The patch of the Marinimicrobia bacterium ABM domain-containing protein that this nanobody covers has three parts: one face of a helix, a neighboring strand, and the loop at the N-terminus.

The target sequence is: MALANTPKPPYYAVIFTSQHTGKEKEEYGRTSAKMVDLANKQPGFLGVDSVRDESGKGITSVYWKDKESIDAWRNHPKHKKVKKRGRAIWYENYFLRIAKVEKDYGKI

The starting nanobody is: QVQLQESGGGLVQAGGSLRLSCAASGTTSSPYQMGWYRQAPGKERELVAGIFSYGDAFYADSVKSRFTISRDNAKNTVYLQMNSLKPEDTAVYYCAALIQGRGLKLYWGQGTQVTVSS

The two are predicted to dock like this:
Amino acid sequence: MALANTPKPPYYAVIFTSQHTGKEKEEYGRTSAKMVDLANKQPGFLGVDSVRDESGKGITSVYWKDKESIDAWRNHPKHKKVKKRGRAIWYENYFLRIAKVEKDYGKI
Amino acid sequence: QVQLQESGGGLVQAGGSLRLSCAASGTTSSPYQMGWYRQAPGKERELVAGIFSYGDAFYADSVKSRFTISRDNAKNTVYLQMNSLKPEDTAVYYCAALIQGRGLKLYWGQGTQVTVSS
């Protein structure tokens, strides 16, 4: 089990919880890979953890250096287009939480 | 270093079969997604098939019913069984994987040639 290896706190986590509709699995698979690749190239990107089970329930945690990096990603044209498609087709419901990580520990 | 190594490409007559393999090395994590893309001369690279760690497979319309993707999580290996091959399947086939290392990242193999003669 591999986990994101973030620097020492503080940093930010954007936690996206969703239920997938099951529609357009091919386009979702292709698009999710492209978005991970693009996010990795963004200023302030620190990592991502993502899981989804067979029922379509998923959690993605993306880690960022600061709020400015989060805002830049939120406003990125390609990401905005993908989010619109996700809201319309891929996600039955979803919720996003933005949190500051003040302490972390564990075994990586 | 994470590396993806394709194998199983080659020359085959139309109607024949090939099985591609791709092993991920340099990581202890099971890839979140593995898949195959292909690129014919003068064309853009296109998705062929993909499979998530939780078992969902997806296919391009052009290969549904003929190609089957599967994975062996213990070996971090993905397979593409290609049946009823057609000349239009001729391309370089690339393995791709989303792998959790220092963050989730997309990796590509070097490609393996598949040539289908008429």

Each design below makes one or more substitutions in the baseline, the best nanobody so far. All structures and binding outcomes are computer predictions, with nothing measured at the bench. Residues are numbered sequentially along each chain, without an antibody numbering scheme.

Would F58Y+G103N count as an affinity-maturing change? Yes, predicted affinity rises, and the pair enters the baseline. In CDR2, Y58 lies against the target's K25, E26 and G29 just as the phenylalanine does, adding a hydroxyl that may suit those polar surroundings. In CDR3, position 103 trades a faint contact with target G47 and V48 for an equally faint one with N40, F45 and L46. Because the substitutions arrive together, neither can take the credit.

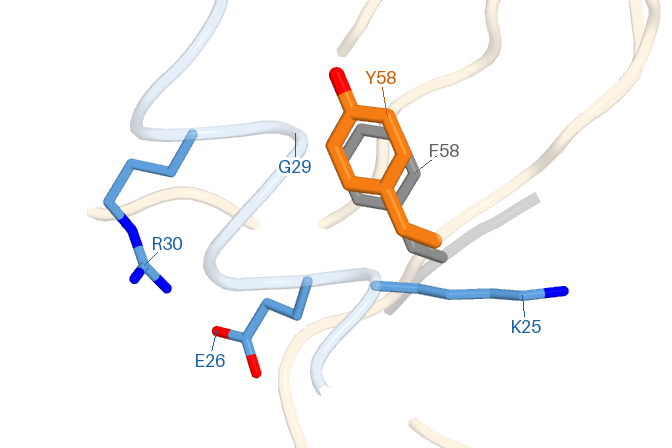
F58Y, with the old side chain in gray, the new one in orange, and target K25, E26, G29 and R30 in blue. Here and below, any dashes link polar atoms that lie close in one sampled model; the description keeps to bonds found in a majority of the models.

Is binding worse or better with F52Y? Far worse, the prediction says. F52 in CDR2 rests on Y28 and G29 of the target helix, and with tyrosine there is no reliable bound pose. The spot may lack the room or the hydrogen-bond partner that an added hydroxyl needs.

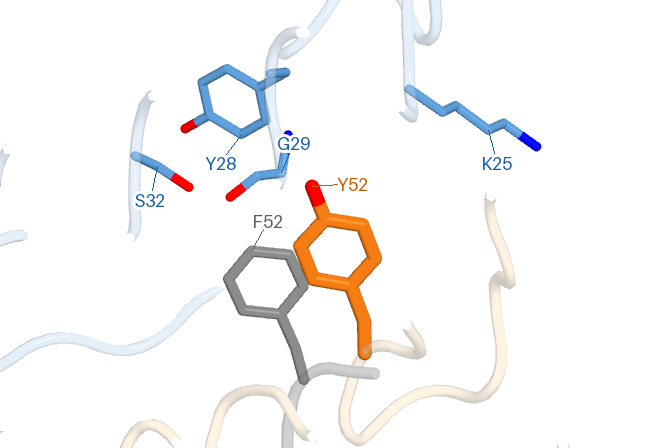
F52Y beside target K25, Y28, G29 and S32.

Does Q33Y+N103G improve binding, or is it a liability? It's a serious predicted liability. Q33 in CDR1 hydrogen-bonds to the backbone of target G29, while the nanobody's N103 only grazes the surface. The altered design cannot be placed with confidence. Swapping a slim hydrogen-bonding amide for a ring is the likelier cause, though the pair doesn't prove it.

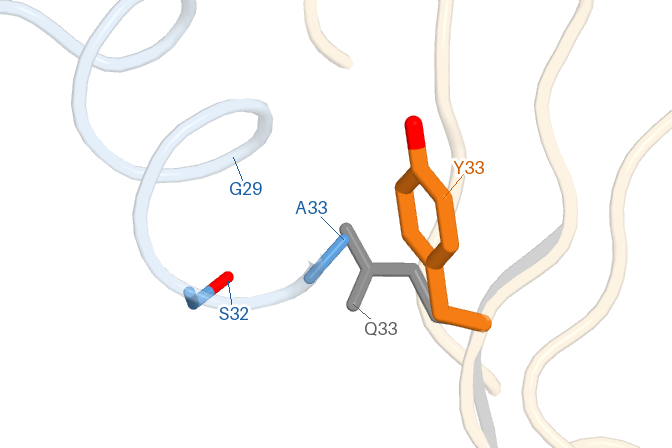
Q33Y laid onto the baseline pose, near target G29, S32 and A33.

Would Y32F+Y59W tighten or loosen the grip on the target? Likely neither: computed binding is about the same, and the baseline stays. Position 32 in CDR1 sits against target S50 with or without its hydroxyl, and either ring at CDR2 position 59 merely brushes target E26.

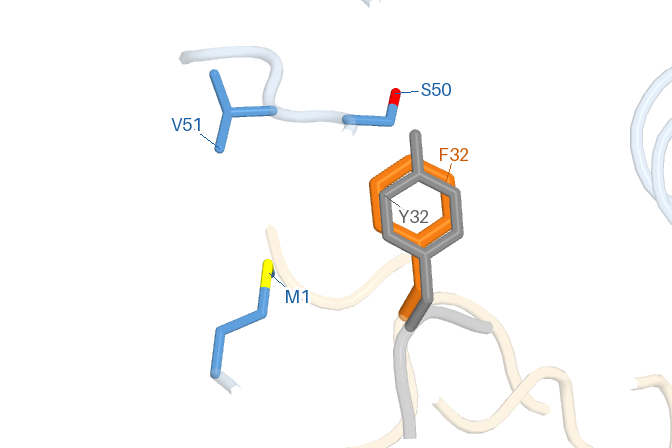
Y32F with target M1, S50 and V51.

Would Y54P mature affinity? No, it erodes predicted affinity. Y54 in CDR2 leans on R52 of the target strand, and the proline design has no dependable pose. Proline both removes the aromatic surface and constrains the loop backbone, and either could account for the loss.

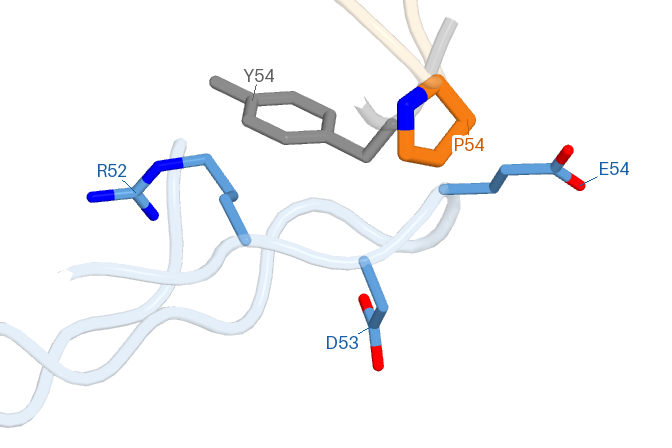
Y54P next to target R52, D53 and E54.

Is binding worse or better with Q33Y+N103Q? Much worse, as modelled. The nanobody again gives up the glutamine that bonds to target G29, along with the lightly touching N103, and no trustworthy pose emerges. Two large losses now share Q33Y, which suggests that tyrosine fits poorly against the helix here, although it has not been tested alone.

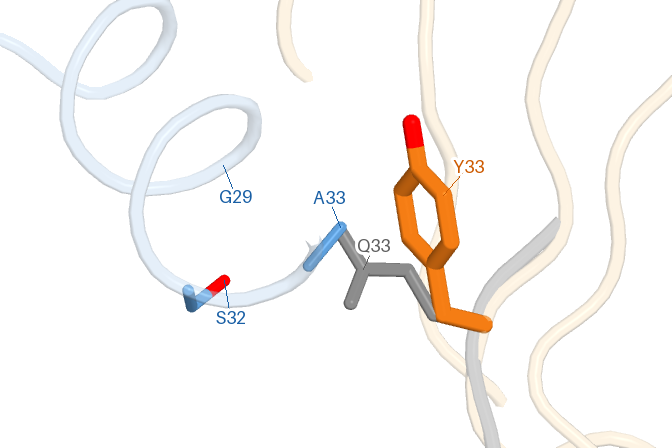
Q33Y from this pair, overlaid on the baseline pose with target G29, S32 and A33.

Is G101N an improvement or a liability? It improves predicted binding and joins the baseline. Neither glycine nor asparagine at this CDR3 position keeps a steady contact with the target, so the contacts don't explain the gain. An effect on the loop's shape is one possibility.

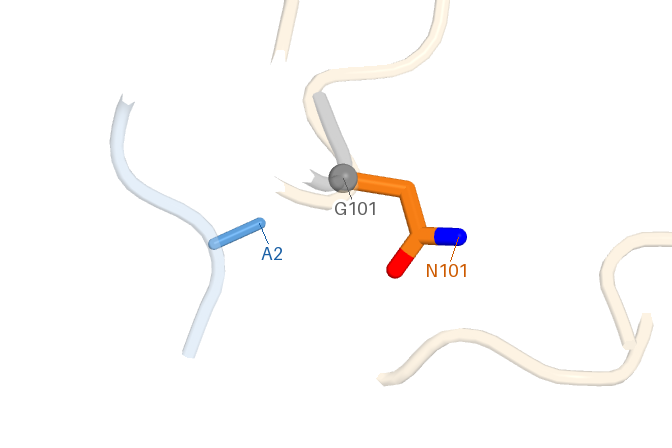
G101N near target A2, with the previous nanobody laid onto the new pose.

Would N103G tighten or loosen the grip? It is predicted to tighten it, so the baseline returns to glycine at 103. In the outgoing baseline, N103 hydrogen-bonds to target N40, whereas glycine just skims target L3 and A4. Glycine's flexibility may let CDR3 settle nearer the target's N-terminal loop, outweighing the lost bond. This also hints that F58Y drives the first design's gain, though the loop has since changed at 101.

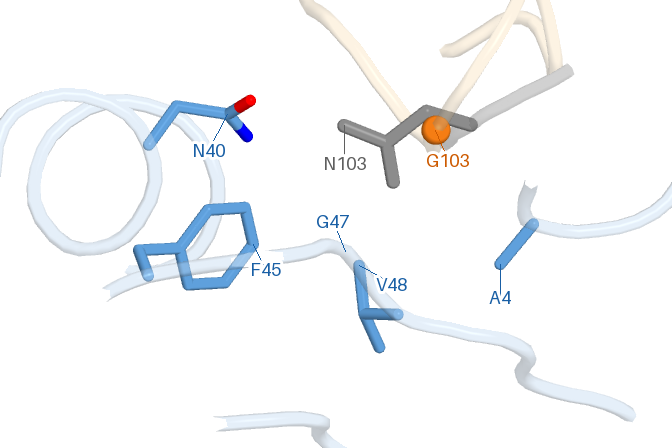
N103G among target A4, N40, F45, G47 and V48.

Is S30G an affinity-maturing change? No, computed affinity falls sharply. S30 in CDR1 has only a glancing contact with target M1, and glycine has no consistent one. That seems too little to explain the drop, so perhaps the extra backbone freedom unsettles the loop carrying the nanobody's Y32 and Q33.

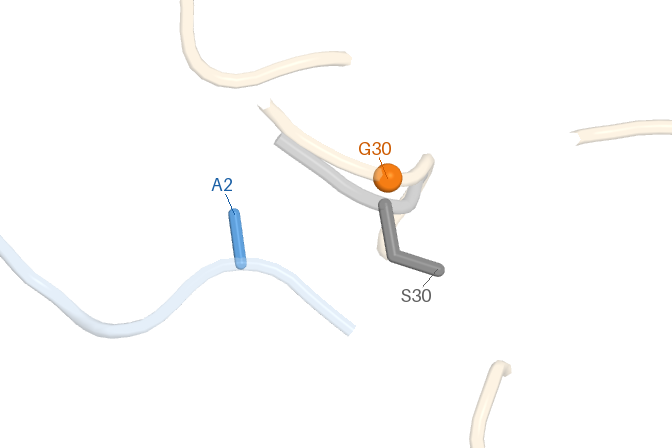
S30G near target A2, with the baseline nanobody laid onto the new pose.

Does binding get worse or better with D56S? Better, by prediction, and the serine is kept. D56 in CDR2 lies against target K25 and forms a salt bridge with it. Serine makes a hydrogen bond to the same lysine, and the nanobody's Y54 gains a contact with target E54. Shedding a negative charge may ease the loop's approach to the target's acidic D53 and E54.

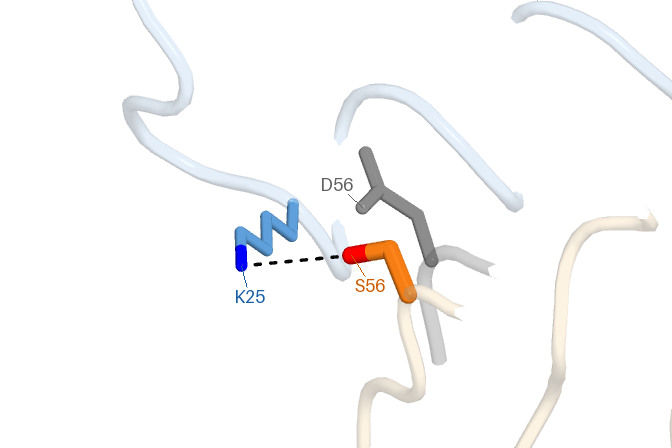
D56S and target K25.

Does Y59W on its own help binding, or is it a liability? It helps in the model, and becomes part of the baseline. Tryptophan, like tyrosine, hardly reaches target E26, and the contact changes lie elsewhere. The nanobody's R102 now meets target N5, while its Y54 loses target E54 and its S56 loses the bond to target K25. The benefit therefore looks indirect. The flat result for Y32F+Y59W could reflect either a cost of Y32F or the different baseline.

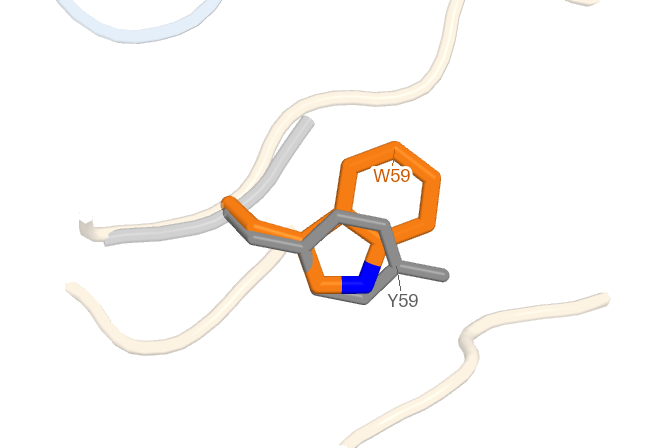
Y59W, with no target residue near enough to be drawn.

Would L104W tighten or loosen the nanobody's hold? It is expected to loosen it greatly. L104 in CDR3 nestles against V36 of the target helix and V48 of the strand, while its backbone hydrogen-bonds to target N40 and the backbone of V48. Tryptophan yields no convincing pose, plausibly because its double ring is too big to let that backbone lie close.

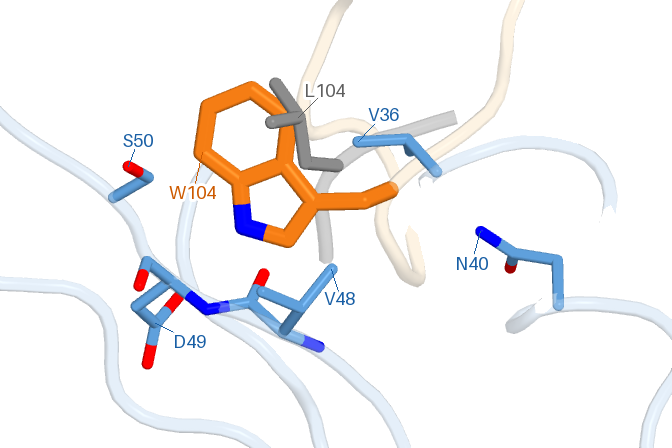
L104W placed on the baseline pose, among target V36, N40, V48, D49 and S50.

Would L104Y be considered affinity-maturing? No, predicted affinity erodes badly. Leucine's fit against target V36 and V48 again gives way to an uncertain pose. Tyrosine is smaller than tryptophan, but its flat, rigid ring seems a poor substitute for a branched aliphatic side chain.

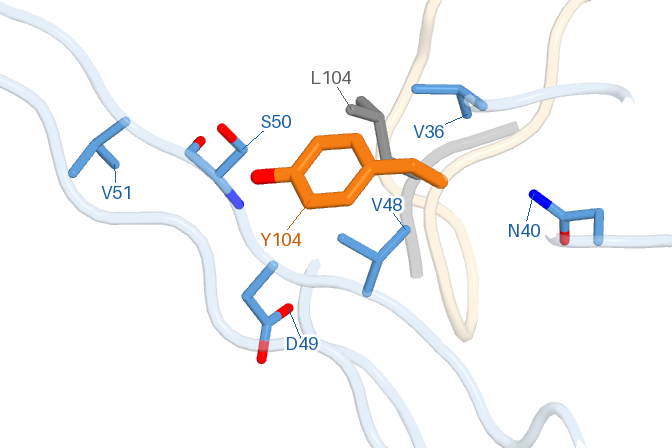
L104Y placed on the baseline pose, with target V36, N40 and V48 through V51.

Is binding worse or better with R102I? The prediction is far worse. R102 in CDR3 contacts target N5 and makes a main-chain hydrogen bond with target M1, and the isoleucine design finds no reliable placement. A shorter, beta-branched side chain may both lose the reach to N5 and disturb the backbone pairing.

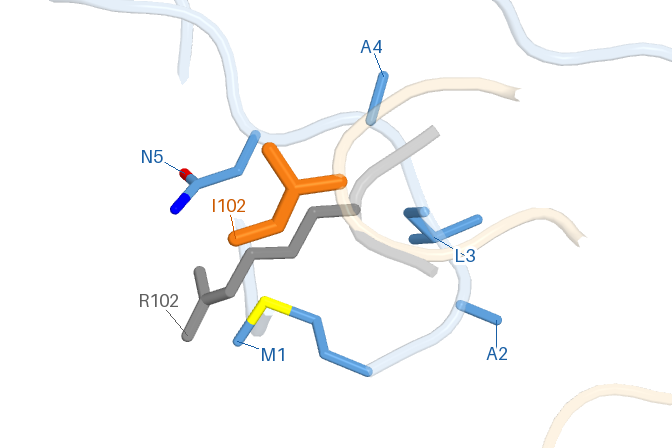
R102I overlaid on the baseline pose, along target M1 through N5.

Does Y54F improve binding, or is it a liability? It's a predicted liability. The phenylalanine ring lies against target R52 and D53 just as tyrosine's does, so no lost contact explains the result. The hydroxyl may simply be better suited to this charged stretch of the target.

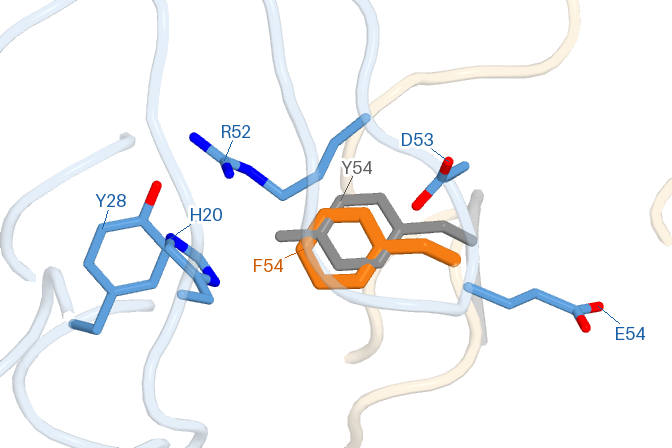
Y54F with target H20, Y28, R52, D53 and E54.

Would Y32I tighten or loosen the grip? Loosen it, and by a wide computed margin. Y32 covers S50 and V51 of the target strand, whereas isoleucine scarcely reaches S50. The nanobody's Y54 and S56 regain their contacts with target E54 and K25, but its R102 loses target N5. Since phenylalanine is tolerated in the earlier pair, the ring's breadth is probably what matters at 32.

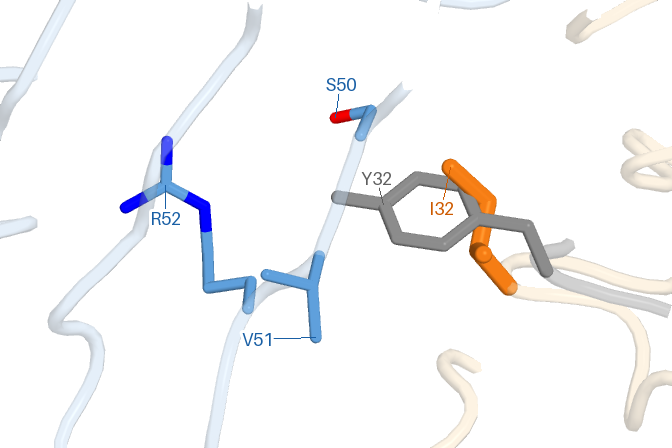
Y32I beside target S50, V51 and R52.

Could Y54R be called affinity-maturing? No, modelled affinity drops steeply. The ring that rests on target R52 and D53 is gone, and the design has no well-defined pose. Although acidic target residues are nearby, arginine may be repelled by R52, which would fit a larger loss than with proline or phenylalanine.

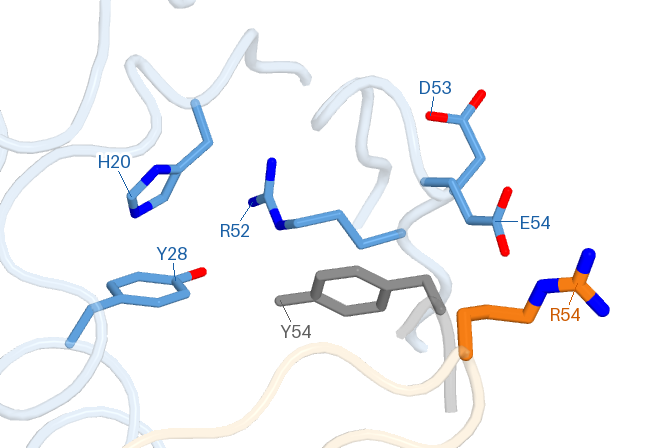
Y54R with target H20, Y28, R52, D53 and E54.

Is binding worse or better with L104R? Far worse, according to the prediction, and the bound arrangement becomes uncertain. Arginine would put a long, charged side chain where leucine meets the target's nonpolar V36 and V48. Taken with tryptophan and tyrosine, it suggests that this site selects for a compact, hydrophobic residue.

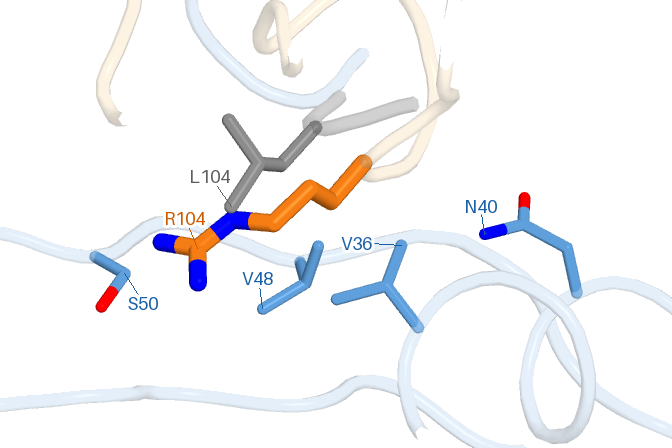
L104R beside target V36, N40, V48 and S50.

The best design overall carries D56S+F58Y+Y59W+G101N, with position 103 back at its original glycine. It is predicted to bind far better than the starting nanobody, and its interface is modelled with confidence.

Its sequence is: QVQLQESGGGLVQAGGSLRLSCAASGTTSSPYQMGWYRQAPGKERELVAGIFSYGSAYWADSVKSRFTISRDNAKNTVYLQMNSLKPEDTAVYYCAALIQNRGLKLYWGQGTQVTVSS

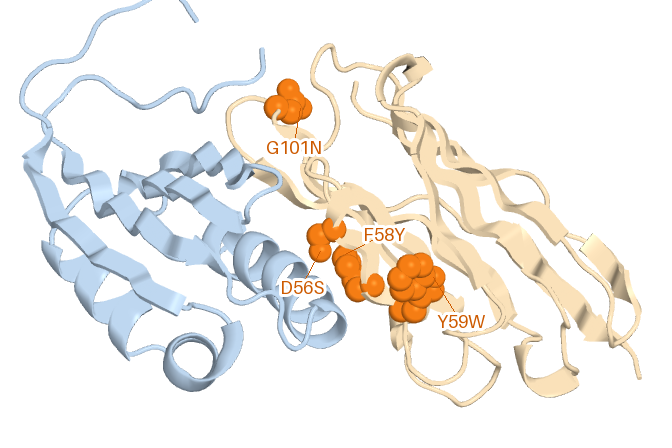
The final complex, with the target in pale blue, the nanobody in pale orange, and side chains that differ from the start as orange spheres.

So what does this target want from a binder? Along the helix, the predictions favor phenylalanine at nanobody position 52 against target Y28 and G29, and a ring at 58, here tyrosine, over target K25, E26 and G29. They also favor glutamine at 33, which in the best design hydrogen-bonds to target S32 and the backbone of G29. The nanobody's L47, L98 and L106 cover more of the helix, though no substitution tests them. Along the strand, the preference is for an aromatic ring at nanobody position 32 and tyrosine at 54.

In CDR3, the predictions favor leucine at 104, bridging target V36 and V48, with R102 and G103 pairing backbone to backbone with the target's first three residues. Around this core, they favor a small neutral serine at 56, tryptophan at 59 and asparagine at 101, none of which ends up with much direct contact.

The changes they disfavor in the nanobody are bulk or charge at 104, a hydroxyl at 52, isoleucine at 32 or 102, glycine at 30, any of the tested replacements at 54, and probably tyrosine at 33. On this surface, the predictions reward keeping the closely fitted side chains and adjusting the residues around them.